# Side-chain swaps in a minibinder against a bacterial PC4 domain protein

The target was a bacterial transcriptional coactivator p15 (PC4) C-terminal domain-containing protein.

Target sequence: MAEIKFQIIKNLKVLSKNEKNGWTKEINLISWNDAEPKFDIRSWDPEHHKMGRGVTLSKEELQELLSIDPMEFEE

Starting binder sequence: MSEYEKRILRLARFLSKTASPVARRIFRRLTDAFEQEAIEMEGLSGEAAREKGIHEAAATMKVIPKAKKTNPALKALS

Modelled complex:
Amino acid sequence: MAEIKFQIIKNLKVLSKNEKNGWTKEINLISWNDAEPKFDIRSWDPEHHKMGRGVTLSKEELQELLSIDPMEFEE
Amino acid sequence: MSEYEKRILRLARFLSKTASPVARRIFRRLTDAFEQEAIEMEGLSGEAAREKGIHEAAATMKVIPKAKKTNPALKALS
């Protein structure tokens, strides 16, 4: 099949940056193959030409993920 | 067992007790994605890759709630 088309509709937040290679982990709204935008958490190169690994989530899925108490990740 | 392994096990036990099955699956998808990225981009393997994946996913989980205050699309989730 042809490669998947995507368009970053909105950058919601840069979550972290890898200082060695400049890649960022981000949460964005992305339209895949002209579909309705979904939330997406993944790595990107600095110019947003190459996408890294990540997950695409519906609103409901993101709400479920965020139901985990973030204080439990503090060390 | 390494100190990282002990922390990973504590997190897994906590999530199994406090997170919904759906939330746990999604967190696992995120950790798996970042683990694979560590293998491919950093040359990590085995436990080191797994630990990196979990660490990066946990860091993500700490930051997204902070962004809700300033981002309408994220604010609408609450």

All structures and binding effects described here were computed, not measured.

## K66M

Lys66, in binder helix 3, had no steady contact with the target. Swapping it for methionine left predicted binding unchanged, so the starting design remained the running best. Methionine found no partner either, which probably explains the indifference.

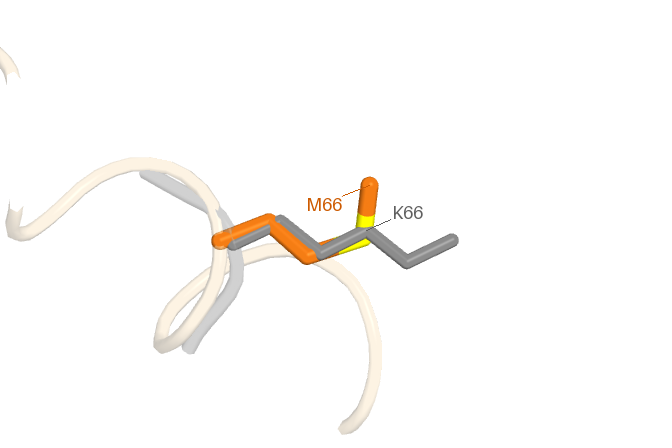
K66M, with the old side chain gray and the new one orange; target residues, blue in other close-ups, are too distant to appear. These views use one predicted model apiece and draw its polar contacts as dashes; the text goes by what most predictions agree on, which may be fewer bonds.

## F34Q

In binder helix 2, Phe34 rested against the target's Lys25. Glutamine was predicted to be neutral and was not kept. It hydrogen-bonded to Lys25, perhaps offsetting losses nearby: binder Glu37 gave up its salt bridge to that lysine, and binder Leu30 its packing against target Ile41 and Val55.

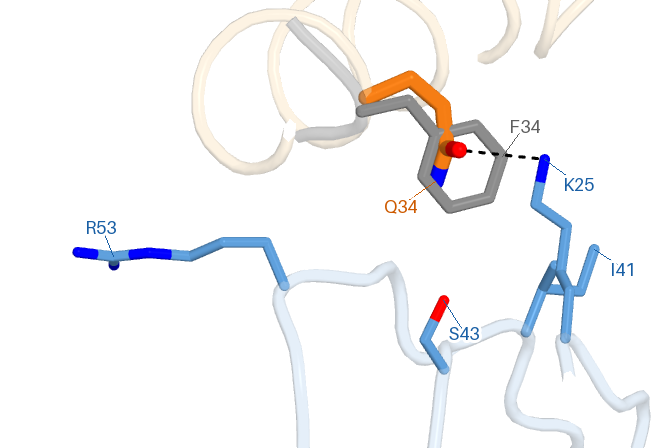
F34Q with target Lys25, Ile41, Ser43 and Arg53.

## T60A

Thr60 in binder helix 3 lay against Leu15 on a target strand. The swap to alanine was predicted to strengthen binding, and this variant became the running best. Alanine only grazed that leucine, so the contacts do not explain the gain. Its greater preference for helices may have contributed.

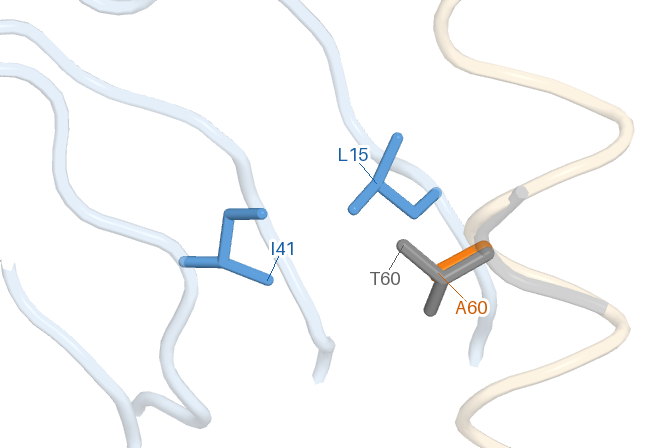
T60A beside target Leu15 and Ile41.

## L74T

Leu74 in binder helix 4 packed against the target's Leu12 and Phe39. With threonine there, predicted binding was reduced, and the swap was dropped. Threonine made no lasting target contact, and several contacts shifted elsewhere. It was probably too short and polar to cover this hydrophobic patch.

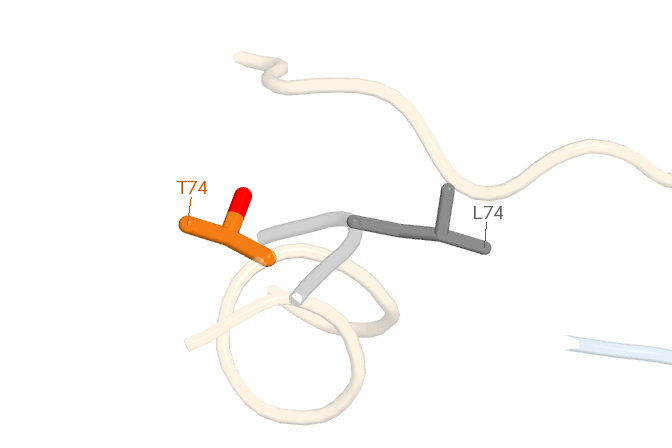
L74T, with the old binder overlaid on the new pose and no target residue near enough to draw.

## F34G

This swap removed the side chain of binder Phe34, which leaned on target Lys25. It was predicted to be deleterious, so phenylalanine stayed. Glycine had no stable partner, and binder Ile64 lost touch with target Ile41. Since glutamine had been tolerated, the position seemed to need a side chain that reaches Lys25 or supports the helix, though not necessarily an aromatic one.

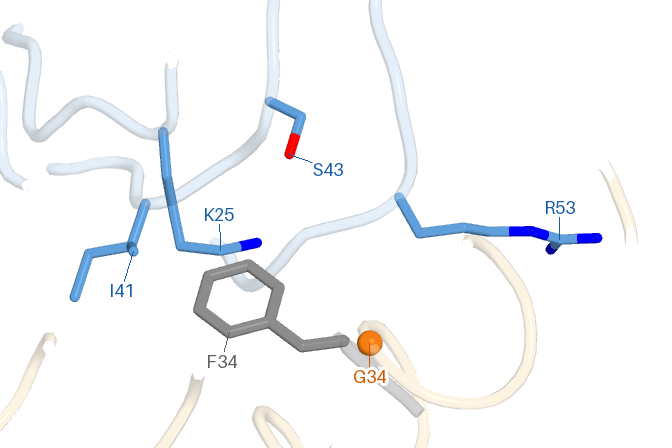
F34G with target Lys25, Ile41, Ser43 and Arg53.

## T18D

Thr18, at the end of binder helix 1, made no persistent target contact. Aspartate had no clear effect on predicted binding and was set aside. It too stayed unengaged, and the loss of packing by binder Ala19 on target Ile68 and binder Ile64 on target Ile41 apparently cost little.

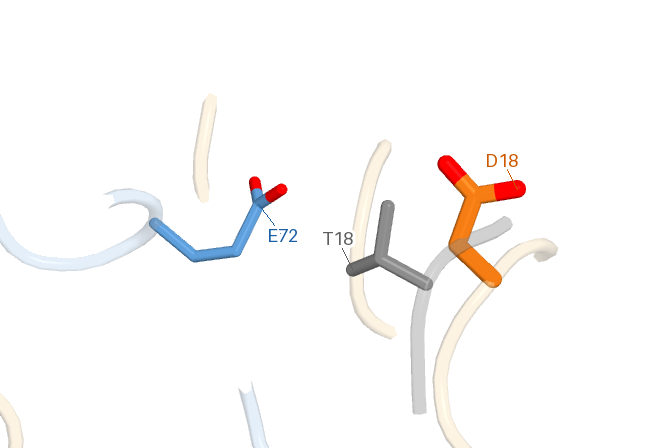
T18D near target Glu72.

## V22S

Early in binder helix 2, Val22 touched Glu64 on a target helix. Predicted binding was unchanged with serine, and valine was retained. The new hydroxyl hydrogen-bonded to the same glutamate, suggesting an even trade of packing for a polar contact.

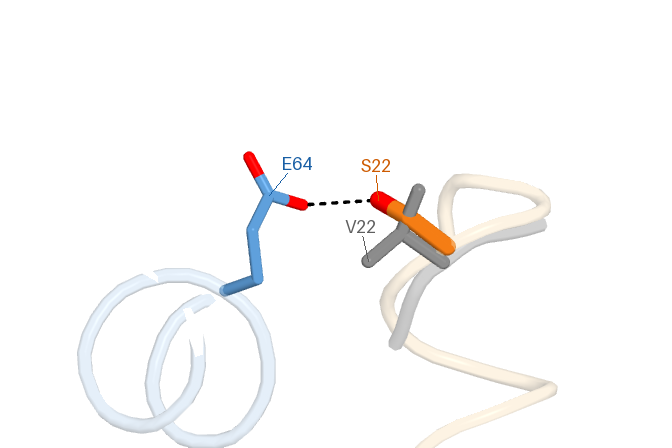
V22S beside target Glu64.

## A23V

Ala23 in binder helix 2 sat against target Ile68. The valine variant was superior by the score and became the running best, now T60A/A23V. Valine kept that contact and also reached target Glu64. The extra nonpolar bulk probably filled space against the target helix, although contacts shifted around it: binder Arg29 gained target Val55, while binder Phe27 lost target Leu65 and Phe73.

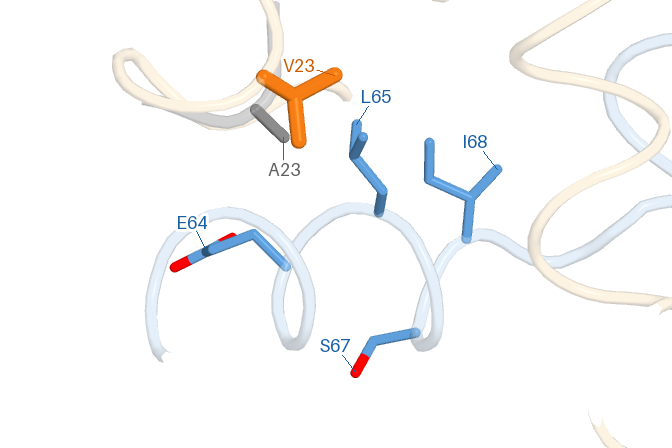
A23V among target Glu64, Leu65, Ser67 and Ile68.

## L77A

Leu77 in binder helix 4 nestled among target Phe39, Lys59, Leu62 and Leu66, with a backbone hydrogen bond to target Gln63. Shortening it to alanine was predicted to be neutral, and the swap was not carried forward. Alanine preserved the Phe39 contact and the hydrogen bond. These may have sufficed, or new packing by binder Leu11, Ala60 and Val63 may have compensated.

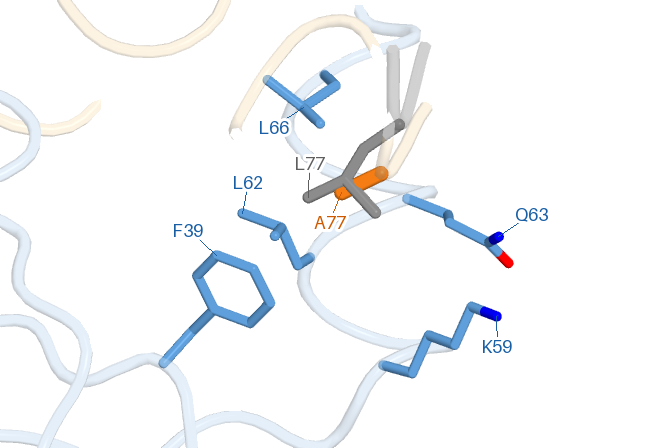
L77A with target Phe39, Lys59, Leu62, Gln63 and Leu66.

## K68Y

Lys68 in binder helix 3 hydrogen-bonded to the backbone of target Leu66. Tyrosine was predicted to weaken binding and was rejected. It packed against Leu66 without that bond, while binder Ile64 and Leu74 both lost contact with the same leucine. The bulky ring may have crowded out its neighbors as well as removing a useful polar link.

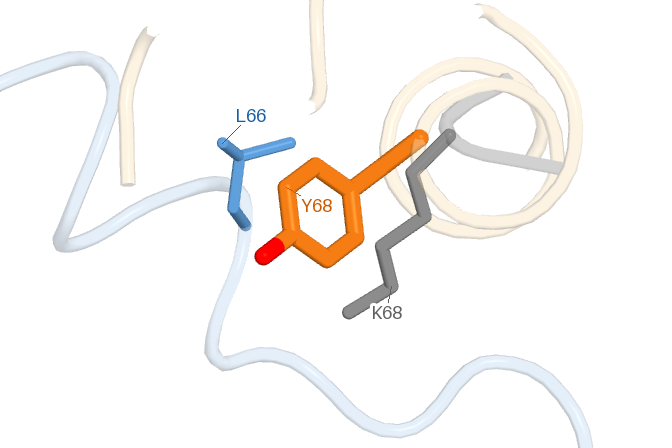
K68Y beside target Leu66.

## F14D

Phe14 in binder helix 1 covered target Ile68, Glu72 and Phe73. The aspartate variant was about level by the score, leaving the running best as it was. Aspartate held no steady contact, but binder Leu11 and Lys66 now packed against target Phe73, possibly making up for the missing ring.

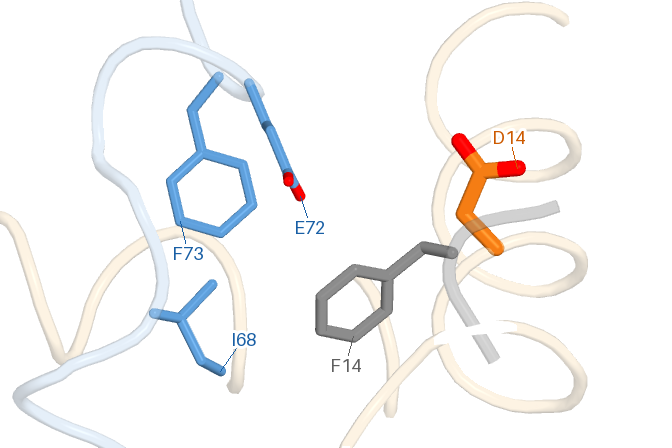
F14D with target Ile68, Glu72 and Phe73.

## V63W

Val63 in binder helix 3 contacted target Leu15. Tryptophan was predicted neither to strengthen nor to weaken binding, and was not adopted. It lay against the same leucine and gained no other partner, so its added surface apparently went unused.

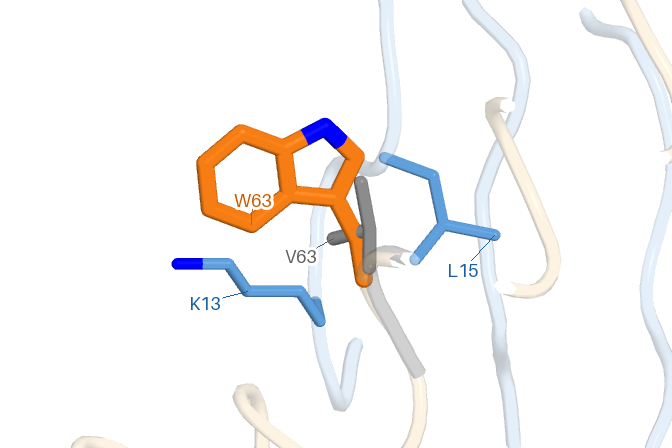
V63W near target Lys13 and Leu15.

## P65V

Pro65, within binder helix 3, touched target Leu66, Ile68 and Pro70. Predicted binding was improved with valine, which joined T60A/A23V in the running best. Valine packed against target Leu65, Ile68 and Phe73, and binder Met61 also gained contact with target Leu65. Proline lacks the backbone NH needed for helical hydrogen bonding, so the swap may have both steadied the helix and fitted this hydrophobic surface better.

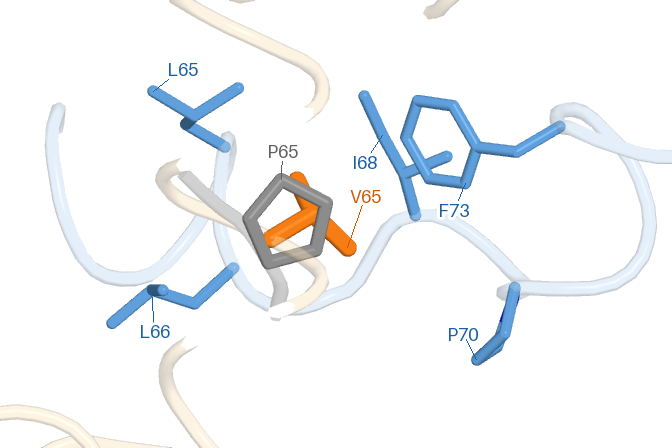
P65V among target Leu65, Leu66, Ile68, Pro70 and Phe73.

## Q36D

Gln36 in binder helix 2 lay alongside Arg53 on a target strand. Aspartate was predicted to be neutral, and glutamine stayed. The shorter side chain still touched the arginine but formed no salt bridge, leaving the contact much as before.

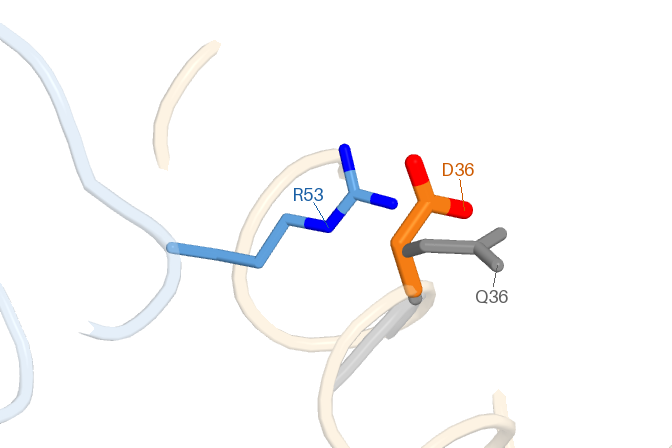
Q36D beside target Arg53.

## V23L

Binder Val23 contacted target Glu64 and Ile68 in the running best. Enlarging it to leucine left predicted binding about the same, so valine remained. Leucine kept both partners and added target Leu65, suggesting that valine had already captured the benefit of outgrowing alanine.

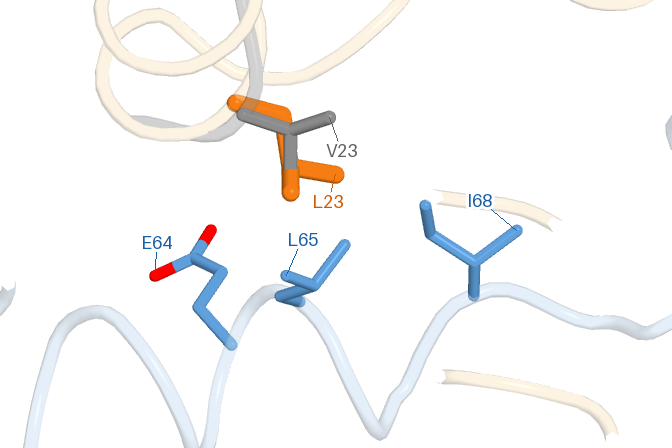
V23L with target Glu64, Leu65 and Ile68.

## R7E

Arg7 in binder helix 1 only brushed target Glu74. Reversing its charge with glutamate made no appreciable difference to predicted binding, and the swap was left out. Glutamate rested against target Phe73. Neither residue formed a salt bridge with the target, so charge seemed to matter little here.

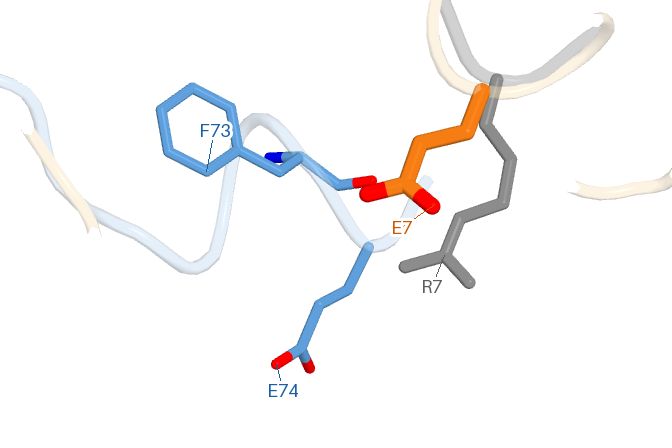
R7E near target Phe73 and Glu74.

## Q36E

Binder Gln36, packed against target Arg53, was replaced with glutamate. The variant was comparable by the score and was not retained. Longer than aspartate, glutamate kept the packing and formed a salt bridge with the arginine. That may have added little because binder Glu40 already paired with it.

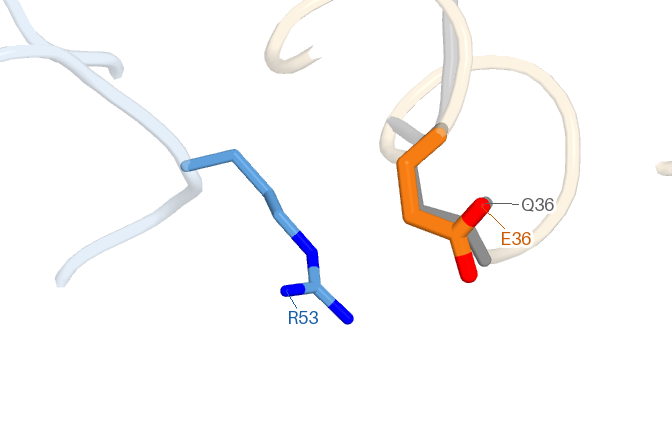
Q36E beside target Arg53.

## L11M

Leu11 in binder helix 1 leaned on target Phe73. Methionine was predicted to be neutral, and the running best stood. It kept the same contact, suggesting that either hydrophobic side chain could serve. New contacts elsewhere, including binder Val65 with target Pro70, brought no evident benefit.

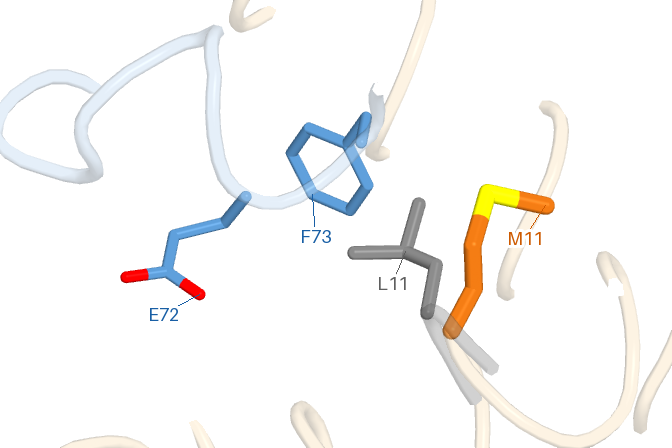
L11M with target Glu72 and Phe73.

## A23V/T60A/P65V

The overall best design carried A23V/T60A/P65V. Its predicted binding was greatly improved over the start, and its interface was modelled with confidence.

Final binder sequence: MSEYEKRILRLARFLSKTASPVVRRIFRRLTDAFEQEAIEMEGLSGEAAREKGIHEAAAAMKVIVKAKKTNPALKALS

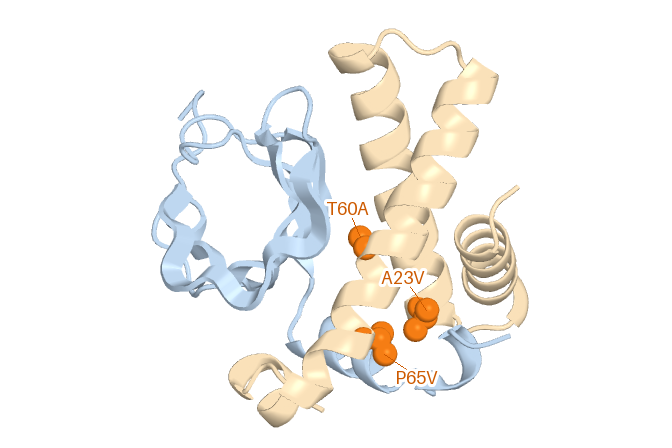
The final complex, with the target pale blue, the binder pale orange and the A23V/T60A/P65V side chains as orange spheres.

## What the predictions favored

The predictions favored aliphatic side chains against the target surface around Glu64, Leu65, Ile68 and Phe73: valine or leucine at binder position 23, and valine over proline at 65. Alanine was preferred to threonine at binder position 60, facing target Leu15. They also favored keeping binder Leu74 for target Leu12 and Phe39, although that packing was not evident in the final model, and binder Lys68 for its hydrogen bond to the backbone of target Leu66. Binder position 34 accepted phenylalanine or glutamine, both of which reached target Lys25.

The final interface also included hydrophobic packing by binder Ile26, Leu30, Met61 and Ile64. Salt bridges joined binder Arg25 and Arg29 to target Glu61, binder Glu37 to target Lys25, and binder Glu40 to target Arg53. None of these binder positions was varied, so their individual importance remained untested.

The swaps to avoid, by prediction, were glycine at binder position 34, threonine at 74 and tyrosine at 68. Those tried at 7, 11, 14, 18, 22, 36, 63, 66 and 77 were predicted to be neutral, even when they added a salt bridge or removed a large hydrophobic side chain.